Target, an HTH arsR-type domain-containing protein: MLKELFTSNTRIKLLTVFLMNPGEEYFIRELTRLLDEQINSVRRELNNLHKMGLLKAREKNRKKYYHANEGFVIYEELKSIISKAQASSETLVKDLKKMGDIKLLLLSGQFIGKPESDIDLLIVGDIDRTKFMDYIKEEVATAKPVRFTIMPISDYQYRLSIHDKFLIDLINSPESQVPIKTI

Starting minibinder: DDDDDEEIEENYADAIKILKILSPNEEEFKKKEEFLKELKKEMKGKKGGRFLIIQLLNVLISL

All structures and binding outcomes described here were predicted by computer, not measured.

## Variant 1

The binder first received Ile21→Leu + Gln55→Phe. In helix 1, Ile21 touched target Val73 and Ile74; in helix 3, Gln55 met target Gln110 and Phe111 and hydrogen-bonded to the Ala141 backbone.

With these mutations in place, the binder was predicted to underperform the baseline, here the starting design. No reliable pose emerged. Phenylalanine cannot make glutamine's side-chain hydrogen bond, but either mutation could have been responsible.

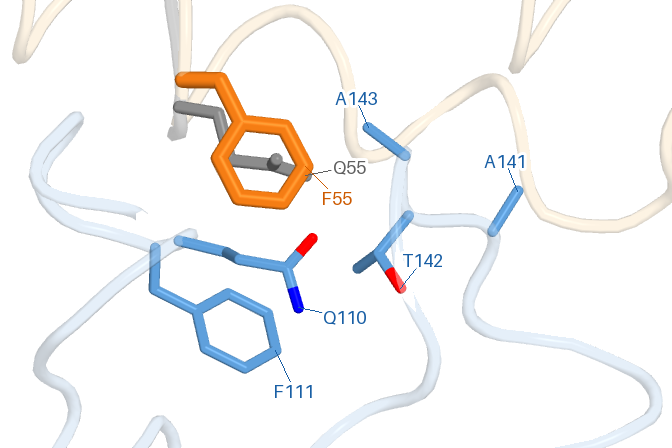
Gln55→Phe near target Gln110, Phe111 and Ala141, with the old side chain gray, the new orange and target residues blue. Only one of the repeated predictions is pictured each time, with dashes for its possible hydrogen bonds; some don't hold up in repeat predictions, and the text doesn't count them.

## Variant 2

Phe35→Tyr + Asn58→His changed a helix 2 contact with target Pro115 and a helix 3 residue hydrogen-bonded to target Gln177 and the Phe111 backbone.

The substitutions enhanced predicted affinity and were kept. Tyr35 stayed against the proline. His58 preserved both bonds, added one to the target's Ile112 backbone and reached target Ile12. Its ring plausibly combined polar bonding with extra packing, although neither mutation was tested alone.

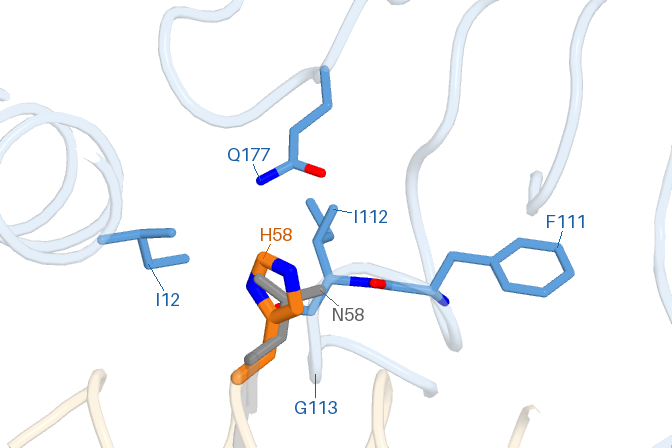
Asn58→His with target Ile12, Phe111, Ile112 and Gln177.

## Variant 3

Next came Ala15→Arg + Met43→Ser + Lys46→Ile. Ala15 in helix 1 grazed target Ile81. Met43 in helix 2 rested on target Ala141 and Thr142, which the binder's loop residue Lys46 brushed.

If tested, this variant would be expected to fall far behind the baseline. It could not be placed confidently; losing methionine's nonpolar reach or crowding in an arginine may have hurt.

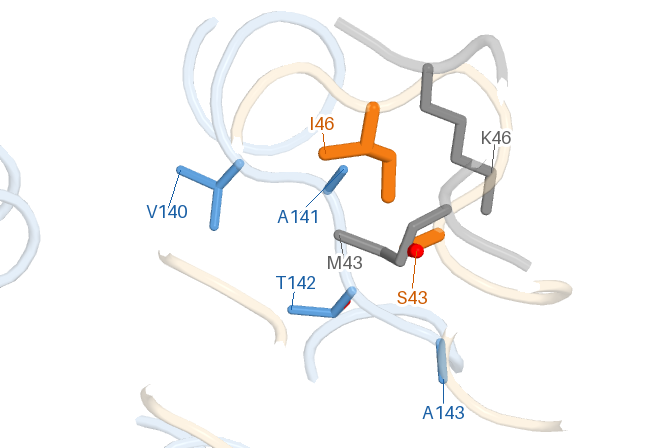
Met43→Ser + Lys46→Ile, overlaid on the earlier pose, near target Ala141 and Thr142.

## Variant 4

Lys46→Met + Ile54→Arg altered the same loop along with helix 3, where Ile54 lay against target Ala85, Ser88 and Phe111.

Modelling suggested that the pair greatly hindered target recognition. Met46 touched target Ala141, while Arg54 traded isoleucine's packing for a hydrogen bond to target Gln177. A long, charged side chain probably suited that snug site poorly.

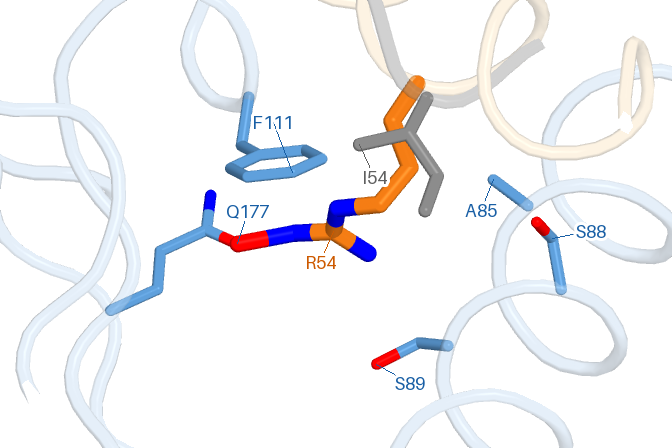
Ile54→Arg with target Ala85, Ser88, Phe111 and Gln177.

## Variant 5

In Lys17→His + Leu52→Ile, the helix 1 lysine had formed a salt bridge with target Glu77, whereas the helix 3 leucine had no lasting partner.

So modified, the binder underperformed the baseline in the prediction. His17 still hydrogen-bonded to the glutamate, but the salt bridge disappeared. Histidine is mostly uncharged at neutral pH, so weaker attraction was a likely cause.

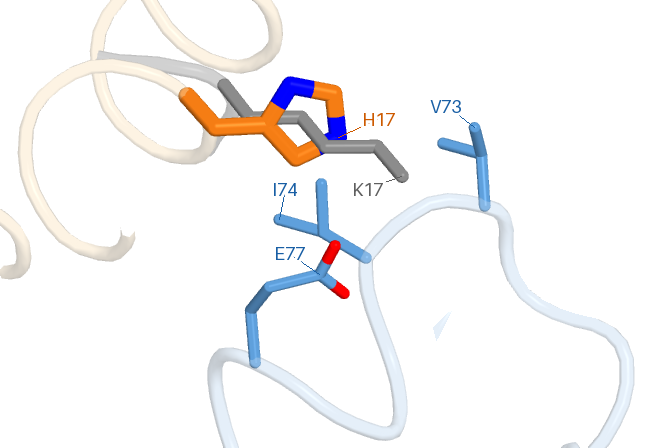
Lys17→His beside target Val73, Ile74 and Glu77.

## Variant 6

Glu7→Tyr + Ile53→Thr + Leu63→Phe spanned the binder. Glu7 in helix 1 skimmed target Lys84, Ile53 in helix 3 contacted target Ile81, Lys84 and Ala85, and terminal Leu63 grazed target Arg11.

These substitutions raised computed affinity and joined the baseline. Thr53 hydrogen-bonded to the target's Ala85 backbone. Phe63 lay against target Met52 and Arg11, bonding to the latter through its own backbone, while Tyr7 remained peripheral. Either new attachment might have explained the gain.

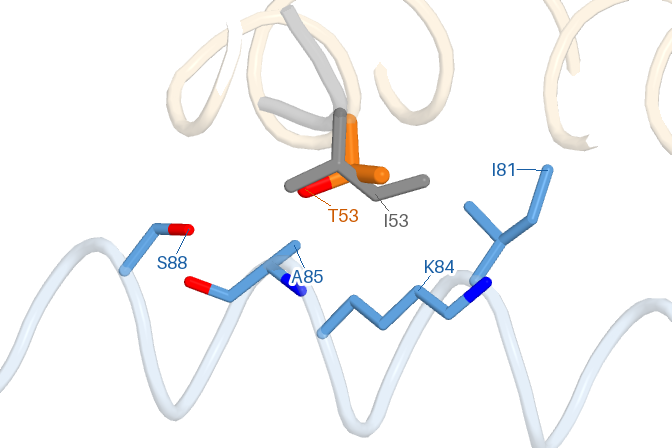
Ile53→Thr with target Ile81, Lys84 and Ala85.

## Variant 7

Ile21→Leu + Leu22→Glu + Leu57→Ile changed nonpolar contacts. In helix 1, Ile21 met target Val73 and Ile74, and Leu22 met target Met52; in helix 3, Leu57 met target Ile82 and Ala85.

In a test, this combination should trail the baseline badly, according to the prediction. No dependable pose was found. Placing a carboxylate against methionine was one plausible cost.

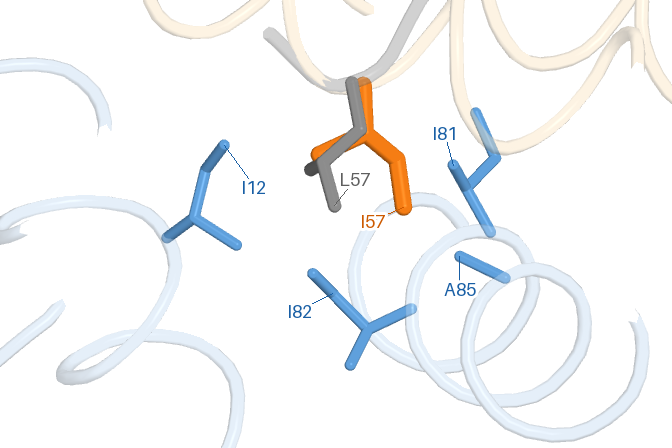
Leu57→Ile among target Ile12, Ile81, Ile82 and Ala85.

## Variant 8

Lys17→Glu + Gln55→Phe replaced the lysine paired with target Glu77 and a glutamine now resting on target Thr142.

The model indicated severely impaired recognition and left the binding arrangement uncertain. Reversing the charge probably turned attraction into repulsion, though Phe55 may have contributed.

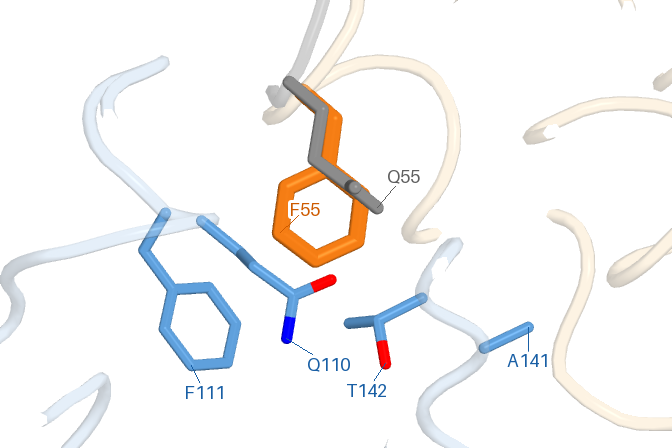
Gln55→Phe near target Phe111, Ala141 and Thr142.

## Variant 9

Tyr7→Gln + Phe51→His exchanged two aromatic residues. Tyr7 only brushed target Lys84, but Phe51 in helix 3 nestled among target Ser88, Leu92, Glu139 and Val140.

With both in place, the binder was predicted to perform far below the baseline. Gln7 stayed marginal, and His51 retained just a glancing contact with target Ser88. The smaller, more polar ring apparently could not fill this site.

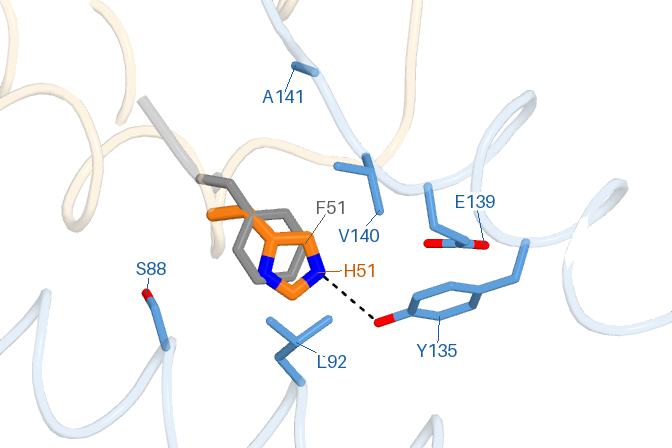
Phe51→His with target Ser88, Leu92, Glu139 and Val140.

## Variant 10

Ile21→Tyr + Leu57→Phe introduced rings where Ile21 touched target Val73 and Ile74, and Leu57 touched target Ile82 and Ala85.

The substitutions sharply reduced predicted affinity. Without a trustworthy pose the cause remained open, but either ring may have been too bulky.

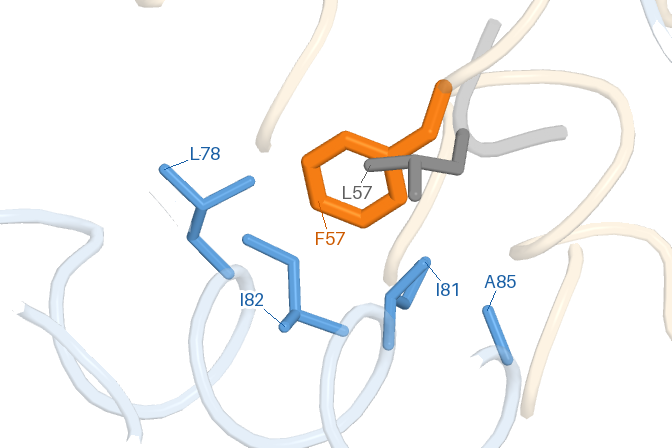
Leu57→Phe, overlaid on the earlier pose, near target Ile81, Ile82 and Ala85.

## Variant 11

Leu57→Val + Ile61→Leu reshaped helix 3. Leu57 sat against target Ile82 and Ala85, and Ile61 against target Arg11, Ile12 and Leu15.

If tested, this pair would be expected to come out ahead, and it became the baseline. Val57 contacted target Ile12, Ile81 and Ile82. Leu61 kept target Ile12 and Leu15, and its backbone still bonded to target Arg11. Both positions stayed aliphatic, suggesting a better joint fit to this nonpolar surface.

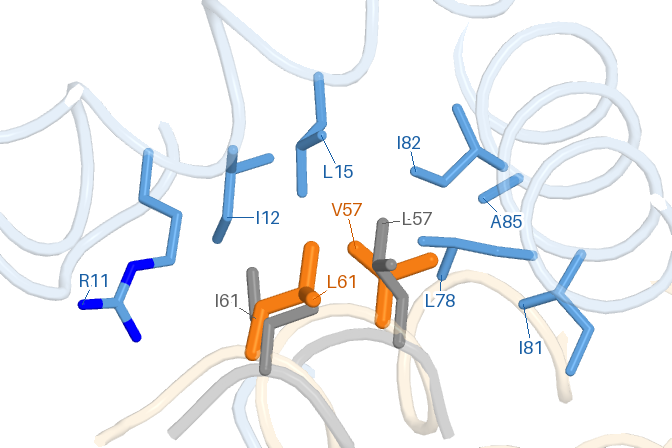
Leu57→Val + Ile61→Leu with target Arg11, Ile12, Leu15, Ile81 and Ile82.

## Variant 12

Leu22→Tyr + Tyr35→Arg + Ile54→Val involved every binder helix. Leu22 skimmed target Met52 and Leu54, Tyr35 covered target Gly113 and Pro115, and Ile54 met target Ala85, Ser88 and Ser89.

Modelling pointed to much poorer recognition, with no convincing pose. Shortening Ile54 or removing the ring beside the proline could have cost packing, but the effects were inseparable.

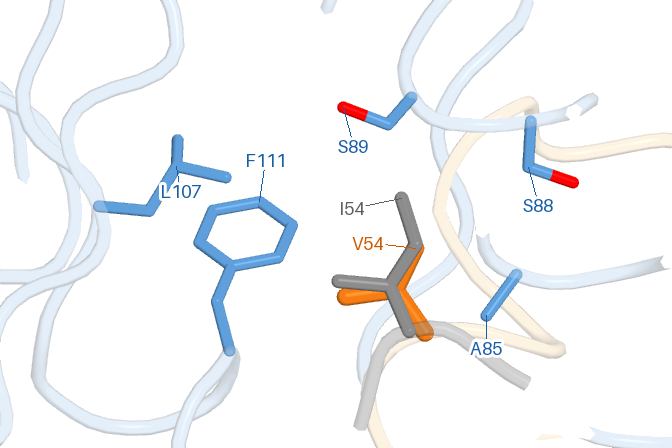
Ile54→Val, overlaid on the earlier pose, near target Ala85, Ser88 and Ser89.

## Variant 13

Lys20→Glu + Phe51→Tyr changed a helix 1 lysine without a stable target partner and the ring lodged against target Leu92 and Val140.

Carrying these mutations, the binder fell short of the baseline in the prediction. Tyr51 kept the ring's contacts and added a hydrogen bond to target Tyr135, so the contacts did not explain the decline. Partly burying a hydroxyl may have cost more than the bond repaid.

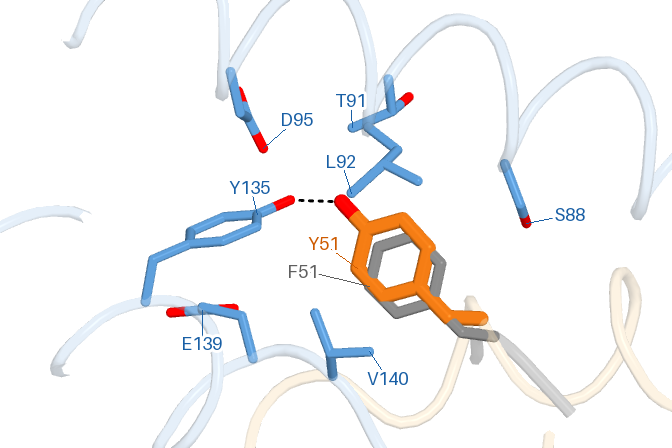
Phe51→Tyr with target Leu92, Tyr135 and Val140.

## Variant 14

Tyr7→Arg + Lys46→Glu + Leu60→Ile followed. By now Tyr7 leaned on target Lys84, and Lys46 hydrogen-bonded to the target backbone at Thr142 and Ala143. Leu60 in helix 3 grazed target Ile81.

The substitutions greatly lowered computed affinity. Arg7 and Glu46 made no sustained contact, and Ile60 remained marginal. Arginine may have been repelled by the target's lysine, and glutamate cannot donate hydrogen bonds to backbone carbonyls.

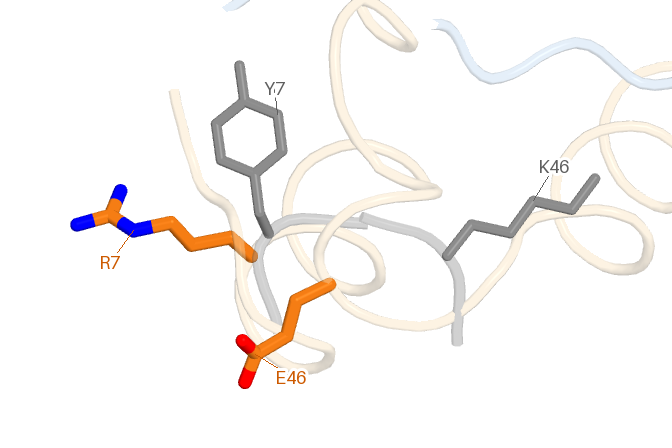
Lys46→Glu + Tyr7→Arg, with the old binder overlaid on the new pose.

## Variant 15

In Leu39→Gln + Thr53→Ser, the helix 2 leucine had brushed target Ala143, while the threonine had touched target Lys84 and bonded to the Ala85 backbone.

Were it tested, this variant would be expected to finish far behind the baseline. Ser53 gained hydrogen bonds to target Ser88 and the Lys84 backbone, but binder Asn11 lost its bond to that lysine. These shifts did not readily explain so large a drop.

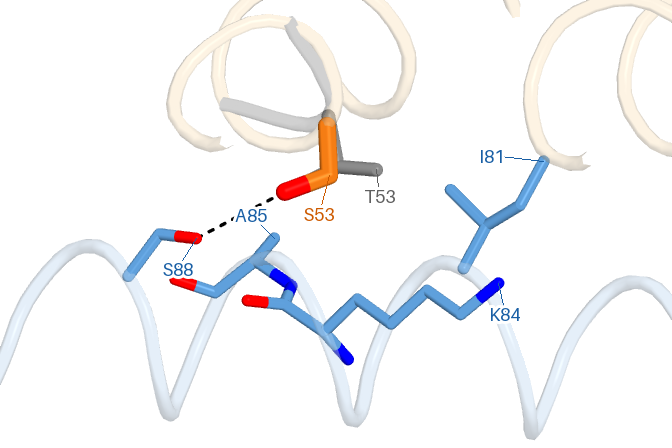
Thr53→Ser beside target Lys84, Ala85 and Ser88.

## Variant 16

Ser23→Ala + Phe51→Tyr + Leu56→Ala altered a loop serine lacking steady contacts, the ring beside target Leu92, and a helix 3 leucine resting on target Ile81.

The model suggested weaker recognition. Tyr51 again bonded to target Tyr135, while Ala56 scarcely reached target Ile81. Lost packing, the added hydroxyl or both could have been responsible.

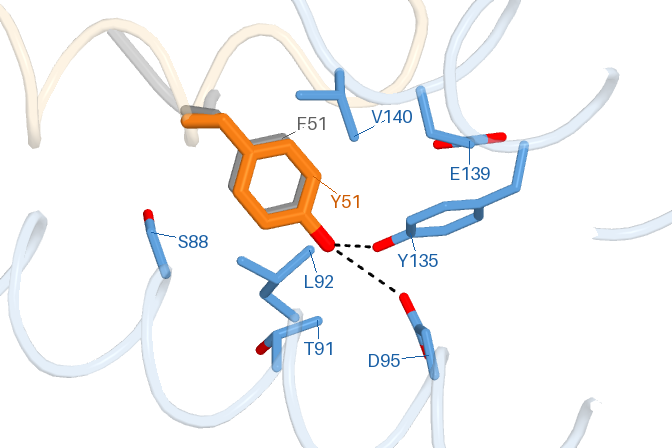
Phe51→Tyr among target Ser88, Leu92, Tyr135 and Glu139.

## Variant 17

Glu42→Leu + Phe63→Leu changed a helix 2 contact with target Ala143 and the terminal ring, which now only skimmed target Arg11.

With these leucines in place, the binder was predicted to underperform the baseline by a wide margin. Both kept their predecessors' contacts, leaving the loss unexplained.

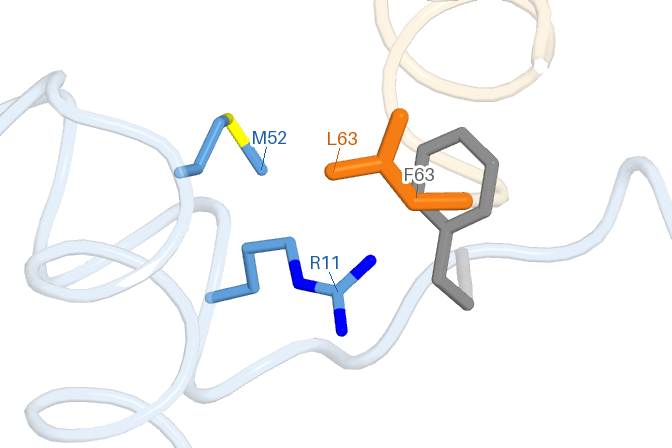
Phe63→Leu near target Arg11 and Met52.

## What the predictions favored

Variant 11 was the best design, predicted to be far better than the start, with a confidently modelled interface. It carried Glu7→Tyr + Phe35→Tyr + Ile53→Thr + Leu57→Val + Asn58→His + Ile61→Leu + Leu63→Phe.

Final sequence: DDDDDEYIEENYADAIKILKILSPNEEEFKKKEEYLKELKKEMKGKKGGRFLTIQLVHVLLSF

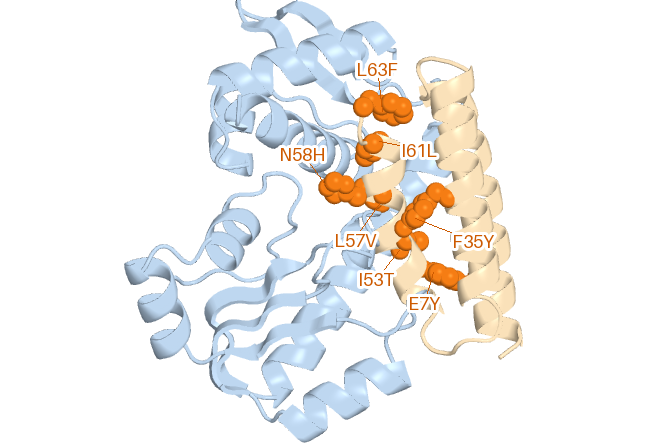
The final complex, with the target pale blue, the binder pale orange and side chains changed from the start as orange spheres.

The predictions favored an aliphatic core: binder Ile18 and Ile21 around target Ile74, Ile54 against target Ala85 and Ser88, and Leu56, Val57 and Leu61 across target Ile81, Ile82, Ile12 and Leu15. Rings suited binder positions 51 (phenylalanine against target Leu92 and Val140), 35 (tyrosine on target Pro115) and 58 (histidine by target Ile112 and Gln177).

Around this core, they favored positive Lys17 and Arg50 opposite target Glu77 and Glu139, with binder Lys46 and Thr53 donating hydrogen bonds to the target backbone.

They disfavored variants that put charges or bulky rings at aliphatic contacts, reversed either lysine's charge or made position 51 more polar, and extra hydrogen bonds did not guarantee a gain. Because mutations always came in groups, each single-position preference remained an inference.